Fitting a nanobody to a helical face of Cas2

How do you cover a greasy patch of protein when charged side chains stand all around it? Burying leucine, alanine and phenylalanine pays, but pulling water away from a neighboring lysine or glutamate is costly unless it finds a new partner. That is the problem on one helical face of Campylobacter Cas2, a CRISPR-associated endoribonuclease and the target of this nanobody.

The target: MRYLICYDIENSKNRTKLFERLKDFGLLAVQKSVFYGELSRADKLAIKELLSKYCAKSDKAIIASVNLDFNDTLGYTKECFESKIYEII

The starting binder: QVQLVESGGGLVQAGDSLRLSCAASGRTDSILVVAWFRQAPGKEREFVAAIGWSLGSTYYADSVRGRFTISKDNAKNTVNLRMNSLKSEDTAIYYCAAIGDGYRGNLEKPERYVYWGQGTQVTVSS

A model of the two together, with the target as the first chain:
């Protein structure tokens, strides 16, 4: 299943660490604090734990299941989203 | 730098309940997820259940859903697996395992886990 992960984190060290960890999961950084990709339900559990670890009390984050249509995007190439095909296996 | 120690295994009869415990020590603040795996003789390690270290969200294999409950005691840094309605097919060595910050996905695969306990035997007789 495909997800958008969005976060609003004030502390810059925590924000940088979370960014690196989400890349380690193989998620695509589509905006400064927005990631996109495919996660199993089990791996989604781990993403929630990462968000909890790096978000302070005042920080916010969203994990949303999405159907992302490339035609509804601006400023992206189609190739930005197609690299996930060979990682599914 | 995380140590995991399982306990609570034993011999029980089909239909009985059993509670396994996994005590975590060391750098427990680095733990992201704790999971239970099991390995029956001649078979590969099989995912059983997982719990998020901080939030307590749970995930179960289909074969145990509704019968097993994973939980965490935050005061003791201990993850428990309560196993109800045990069947002979539940006979296995049960392992506690953990992943940390550097984990790269696929929570159900045993090769993704960095820290492992020694295992505890559960035997379910008919």

All structures and binding effects here are computed, not measured. Numbering runs sequentially along each chain, without an antibody scheme. Every mutation is in the binder, and each mutant is built on and compared with the baseline, the best design so far.

G52K and L55D change the binder's CDR2 loop, where G52 grazes the target's L45 and E49, and L55 rests against its K48, E49 and S52, with a backbone hydrogen bond to E49. Introduced into the baseline, they produce a large predicted loss in binding. No reliable pose emerges. Two new charges may be hard to accommodate here, but their effects cannot be separated.

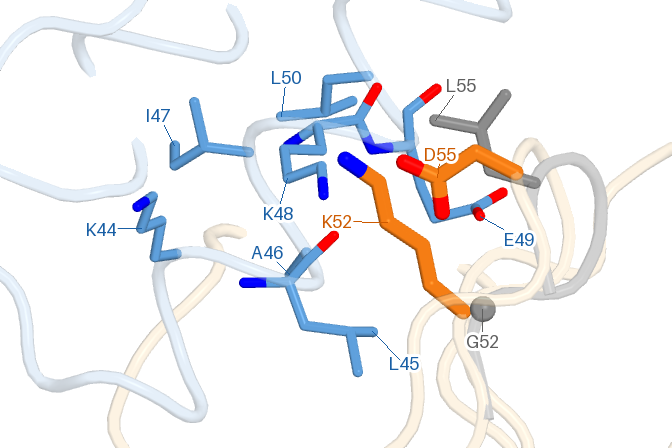
G52K and L55D overlaid on the baseline's pose near the target's L45, K48 and E49, with old side chains gray, new ones orange and target residues blue. The close-ups each come from a single predicted structure, whose polar contacts are dashed; the text goes by what most predictions agree on, which may be fewer bonds.

G52S alone puts a small side chain on that glycine beside the target's L45 and E49. Given this mutation, the binder is expected to bind far worse. Serine presses on both residues and the binder's S54 gains a hydrogen bond to E49, but its W53 loses a backbone bond there and its L55 loses packing. Even a small addition seems to disturb the loop's grip.

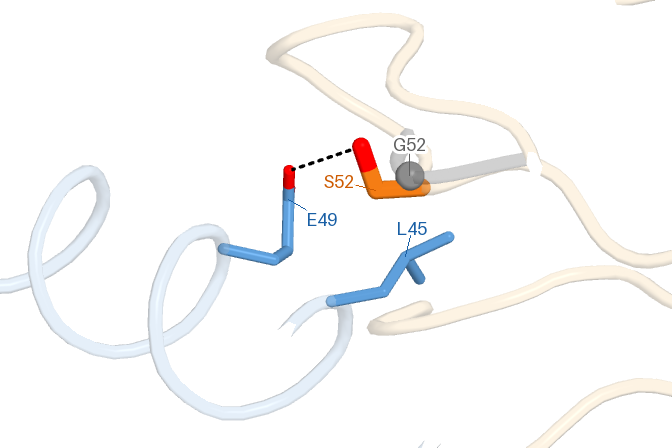
G52S with the target's L45 and E49.

L32R and G52L pair the same glycine with a CDR1 leucine that lies against the target's A46, E49 and L50. Against the baseline, they are predicted to make a much poorer binder. The complex cannot be placed with confidence. Losing the glycine could be enough, so arginine's part is unknown.

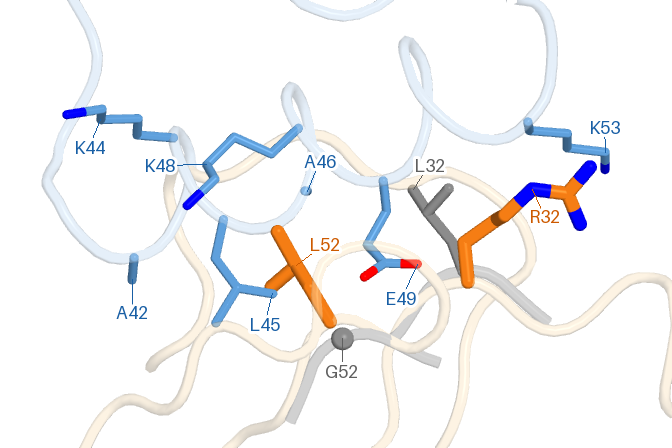
L32R and G52L overlaid on the baseline's pose near the target's L45, A46 and E49.

L32Y replaces that leucine, while N106G changes a CDR3 residue whose backbone bonds to the target's D43. When it comes to this pair, modelled binding gets worse. Glycine keeps the bond. Tyrosine lies against the target's L50 and K53, and the binder's D101 loses its packing on K53 and its hydrogen bond to the target's Y54, perhaps crowded out by the ring.

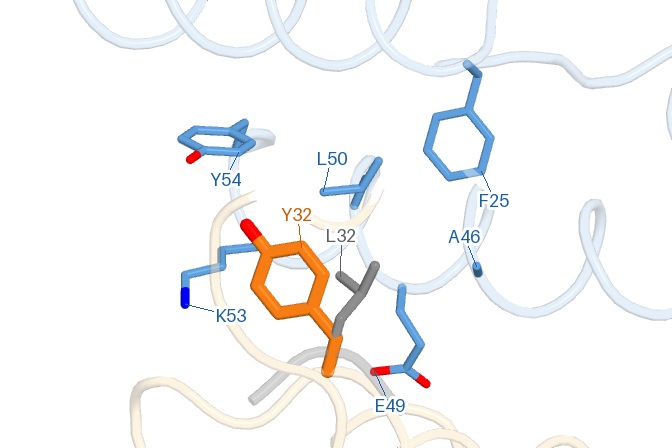
L32Y with the target's E49, L50, K53 and Y54.

G52R and L55S alter the glycine and leucine flanking the target's E49. The computed verdict is strongly detrimental. There is no dependable structure to inspect, though the result fits a need for glycine, and serine offers less packing surface than leucine.

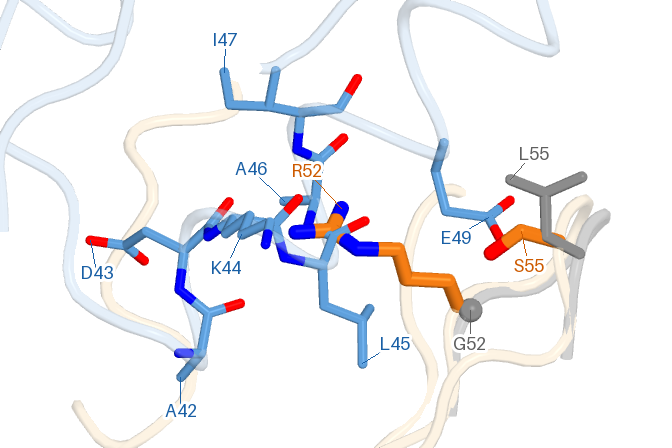
G52R and L55S overlaid on the baseline's pose near the target's L45, A46 and E49.

I51Y and G52Y put rings at two positions that only brush the target's L45. Predicted affinity turns out lower. The binder's Y51 makes no lasting contact, while its Y52 lies across the target's L45, A46 and E49 and hydrogen bonds to the backbone of A42. The binder's V33 loses its hold on L45 and A46, so the new contacts apparently displace old ones. The loss is milder than with serine, so size alone cannot explain position 52.

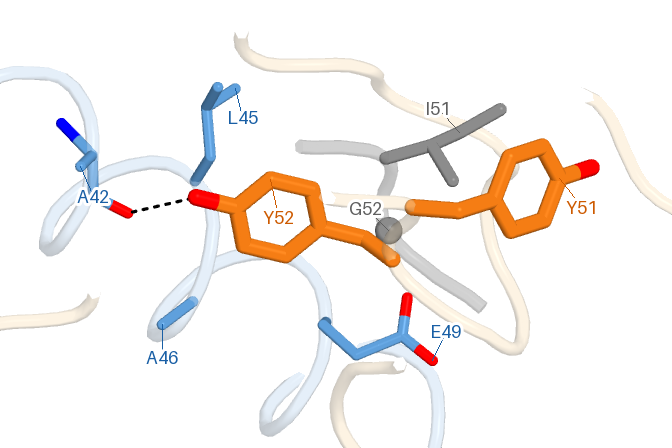
I51Y and G52Y with the target's A42, L45, A46 and E49.

Y103F and N106F change CDR3, where Y103 leans on the target's F25 and N106 makes its backbone bond to D43. Introduced into the baseline, they produce a predicted gain in binding, and both are carried forward. The binder's F103 touches the target's A46 as well as F25, and its F106 keeps the backbone bond. A ring without a hydroxyl may suit this nonpolar patch, though either mutation could be responsible.

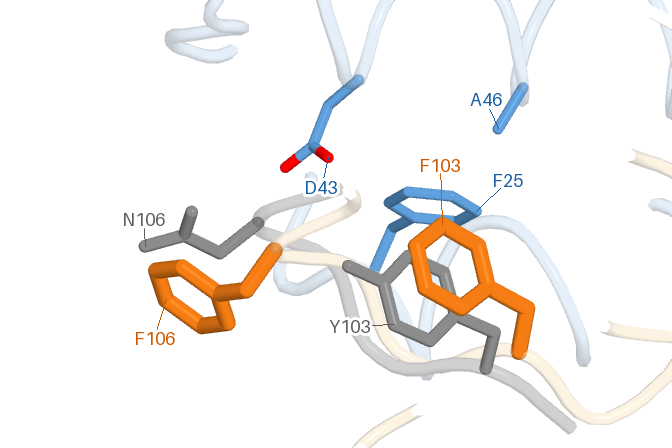
Y103F and N106F with the target's F25, D43 and A46.

Y59V shrinks a CDR2 residue resting on the target's R41 and A42. Given valine, the binder is predicted to bind better, and this becomes the baseline. Valine keeps both contacts and adds the target's L45. The target's R41 gains a backbone hydrogen bond from the binder's Y60 and a salt bridge with its D62, while the binder's G105 bonds backbone to backbone with the target's F25. Removing the bulky ring probably lets the surfaces settle closer.

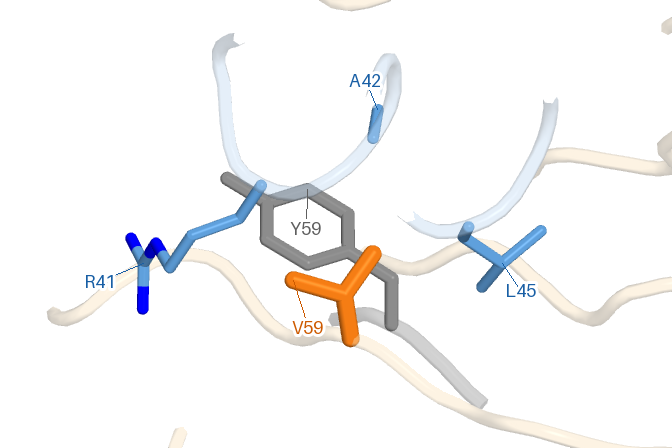
Y59V with the target's R41, A42 and L45.

L32F and G56P replace the leucine on the target's E49 and L50 and a CDR2 glycine that skims E49. Against the baseline, they are predicted to leave a far poorer binder. Phenylalanine adds the target's K53, proline has no stable contact, and the binder's V59 slips off the target's L45. Either extra bulk or a stiffened loop could shift the fit.

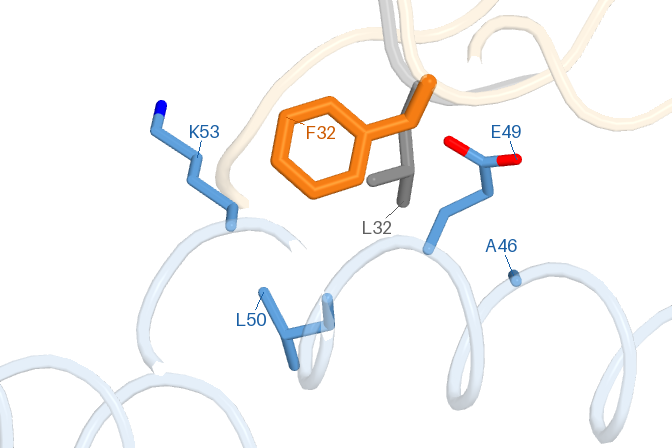
L32F with the target's E49, L50 and K53.

R112W swaps a CDR3 arginine that hardly reaches the target's I89. Here, modelled binding gets much worse. Tryptophan finds no steady partner, and although the binder's R104 picks up the target's D24, its Y60 and G105 lose their backbone bonds and its D101 loses a salt bridge to the target's R21. The effect looks indirect, perhaps through the shape of CDR3.

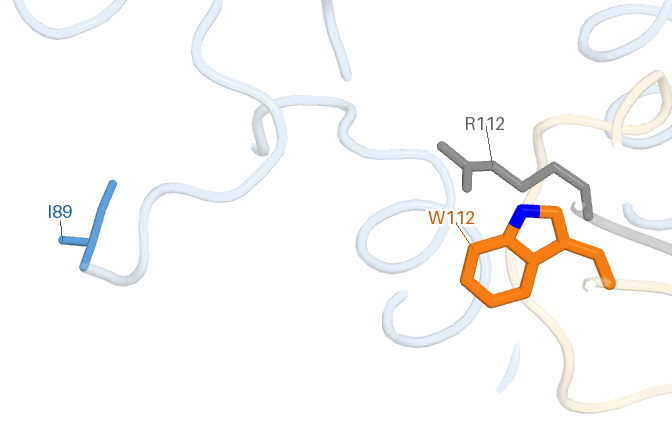
R112W with the target's I89.

L32H and L107H replace two leucines, the first on the target's E49 and L50, the second on its A42 with a backbone bond to D43. The predicted verdict is severely detrimental. No trustworthy pose results. Polar histidine may be a poor substitute for leucine at either site or both.

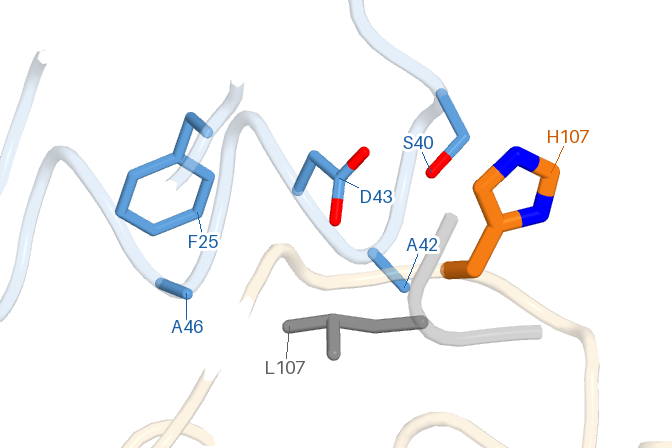
L107H with the target's F25, A42, D43 and A46.

L32V shortens the leucine on the target's E49 and L50, and G52P replaces the glycine by its L45 and E49. Computed affinity turns out far lower. The binder's placement is uncertain, but proline restricts the backbone where glycine frees it, which plausibly distorts CDR2.

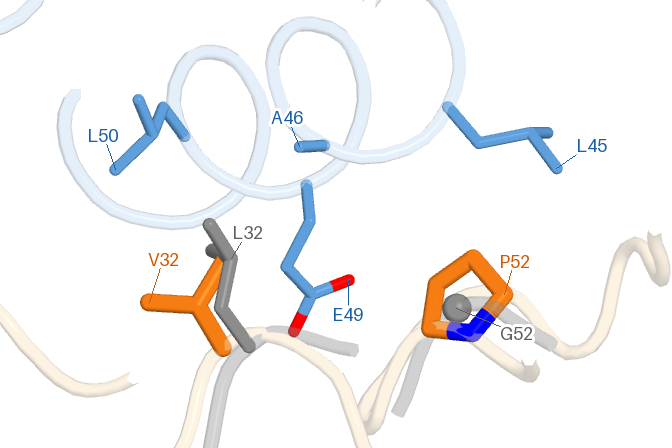
L32V and G52P with the target's L45, A46, E49 and L50.

F106H and L107Y change two residues whose backbones bond to the target's D43, with the leucine also covering its A42. Introduced into the baseline, they produce a large loss in predicted binding. Tyrosine reaches the target's F25, A42 and A46, but both D43 bonds disappear, as do hydrogen bonds from the binder's Y60, G105 and E108. The extra packing seems a poor trade for that network.

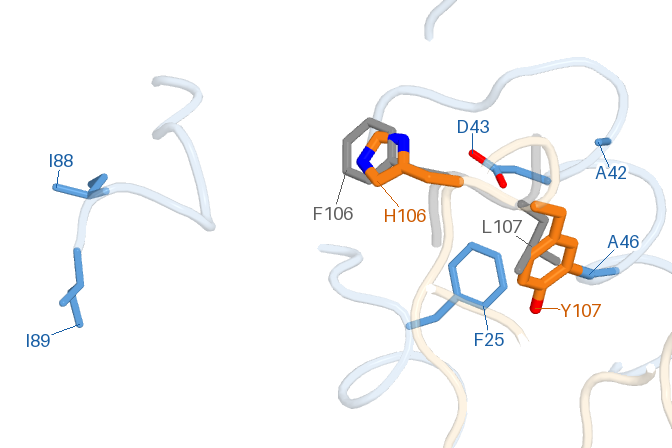
F106H and L107Y with the target's F25, A42, D43 and A46.

D101P and L107I alter that same leucine and an aspartate that forms salt bridges with the target's R21 and K53 and a hydrogen bond with its Y54. Given both, the binder is expected to bind worse. Isoleucine preserves the leucine's contacts, but proline merely touches K53, and the binder's Y60 and D62 let go of the target's R41. The missing carboxylate is the likelier cause, though it is not tested alone.

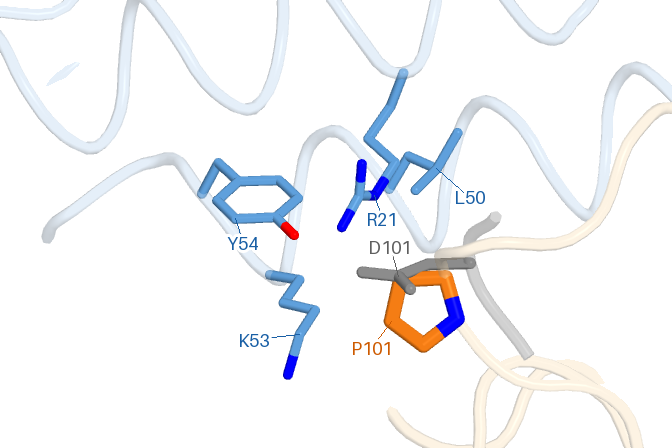
D101P with the target's R21, L50, K53 and Y54.

D101E lengthens that acid between the target's R21 and K53, while G105P replaces the glycine bonded to the backbone of its F25. Against the baseline, the pair is predicted to make a better binder, and both are kept. Glutamate retains the salt bridges and hydrogen bond and adds packing on the target's L50, K53 and Y54. Proline trades the backbone bond for packing on F25, and the binder's F103 reaches the target's I47. Both plausibly bury more surface, so neither gets sole credit.

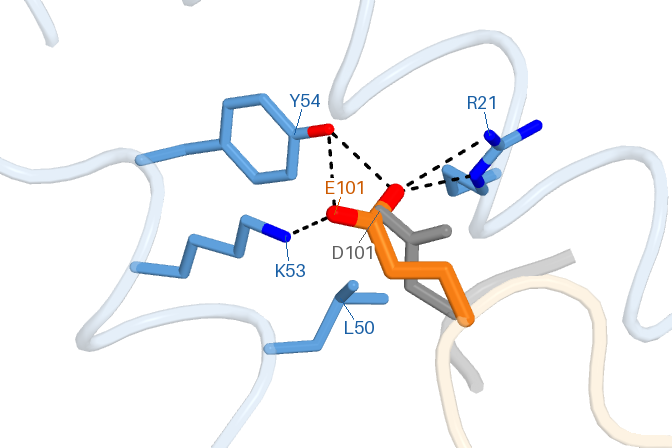
D101E with the target's R21, L50, K53 and Y54.

T58S removes a methyl group from a CDR2 residue at the fringe of the target's L45. With this mutation, predicted binding stays about where it was, and the baseline keeps threonine. Serine makes the same faint contact, suggesting that the methyl contributes little.

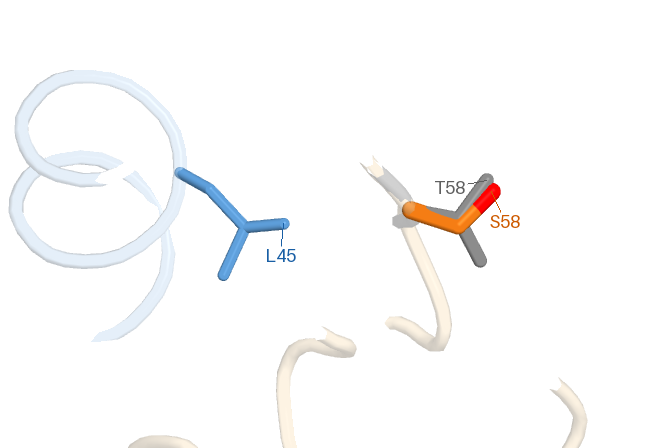
T58S with the target's L45.

S54R changes a CDR2 serine whose backbone bonds to the target's E49. The computed verdict is essentially inconsequential, so serine stays. Arginine keeps that bond, lies along the target's E49, S52 and K53, and hydrogen bonds to S52. These additions bring no clear benefit, possibly because pinning down a flexible, charged side chain has its own cost.

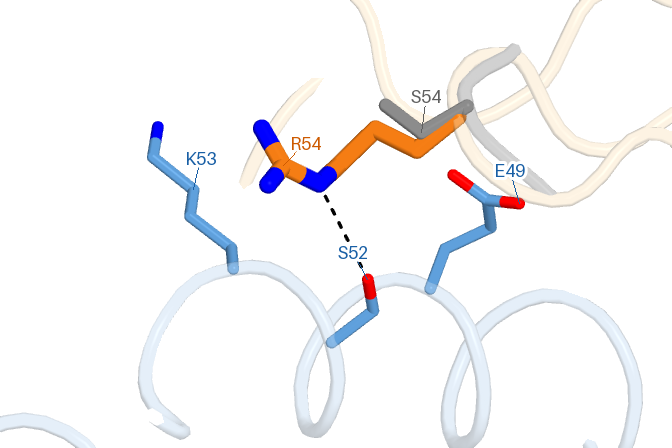
S54R with the target's E49, S52 and K53.

A50R and E101W replace a CDR2 alanine that just meets the target's L45 and the glutamate engaging its R21, L50, K53 and Y54. Expected affinity turns out much lower. No convincing pose remains. Removing the acid, forcing a long cation toward a leucine, or both could explain it.

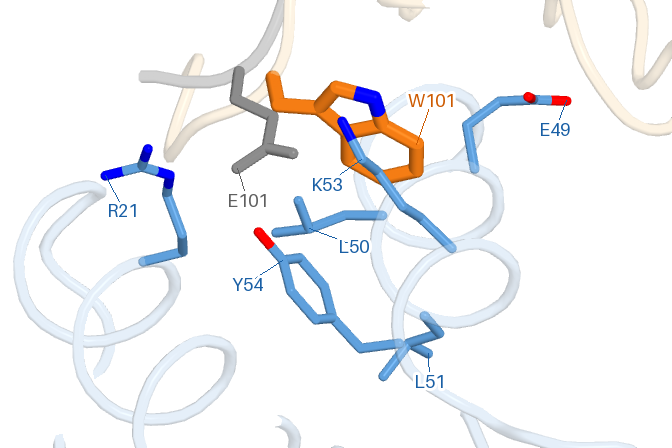
E101W overlaid on the baseline's pose near the target's R21, L50, K53 and Y54.

T58F and R112I change the threonine beside the target's L45 and an arginine that now has no persistent target contact. Introduced into the baseline, they produce a predicted loss in binding. Neither new side chain adds a contact, and the binder's E108 loses a hydrogen bond to the backbone of the target's R41. Contacts at the mutated positions do not explain the result.

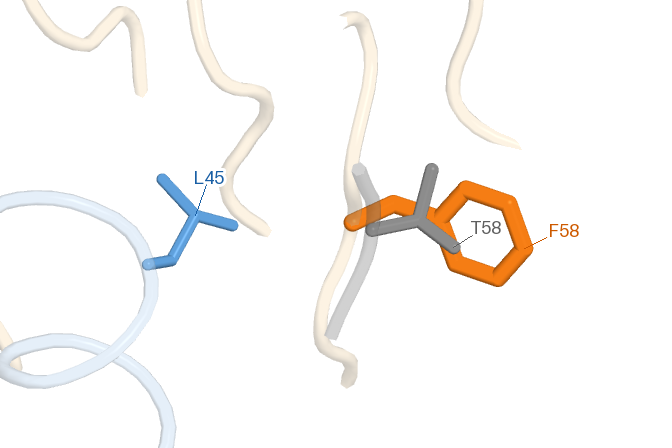
T58F with the target's L45.

The best design overall carries Y59V, D101E, Y103F, G105P and N106F. It is predicted to bind far better than the starting nanobody, with a confidently modelled interface.

Its sequence: QVQLVESGGGLVQAGDSLRLSCAASGRTDSILVVAWFRQAPGKEREFVAAIGWSLGSTVYADSVRGRFTISKDNAKNTVNLRMNSLKSEDTAIYYCAAIGEGFRPFLEKPERYVYWGQGTQVTVSS

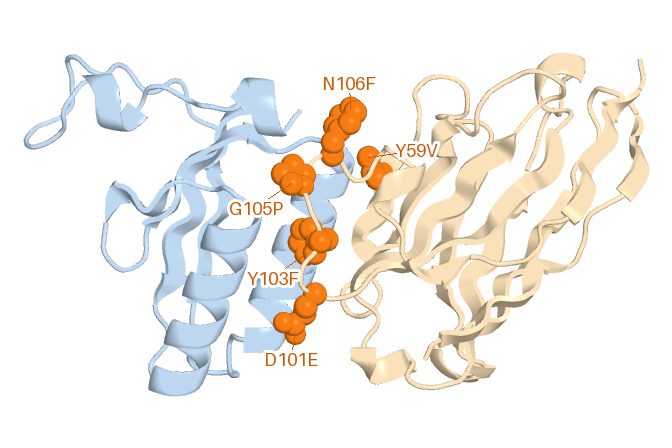
The whole final complex, with the target pale blue, the binder pale orange and side chains that differ from the start as orange spheres.

What does this face of Cas2 want? At its nonpolar center, the predictions favor closely fitted hydrophobic side chains: the binder's V33 and V59 over the target's A42, L45 and A46, its F103 and P105 around the target's F25, and its L107 on A42. They also favor keeping the binder's L32 and L55, although these are only ever changed alongside other residues. At the charged rim they favor acids, with the binder's E101 between the target's R21 and K53 and its D62 beside the target's R41.

The target's own acids are held by the binder's backbone, E49 by positions 53 to 55 and D43 by 106 and 107, so loop shape appears to matter as much as side-chain chemistry. The predictions favor keeping glycine at binder position 52 and arginine at 112, little as either touches the target. They disfavor mutants that drop the acid at 101, put rings at 32 or 107, or gain packing at the expense of the backbone bonds to those two target acids.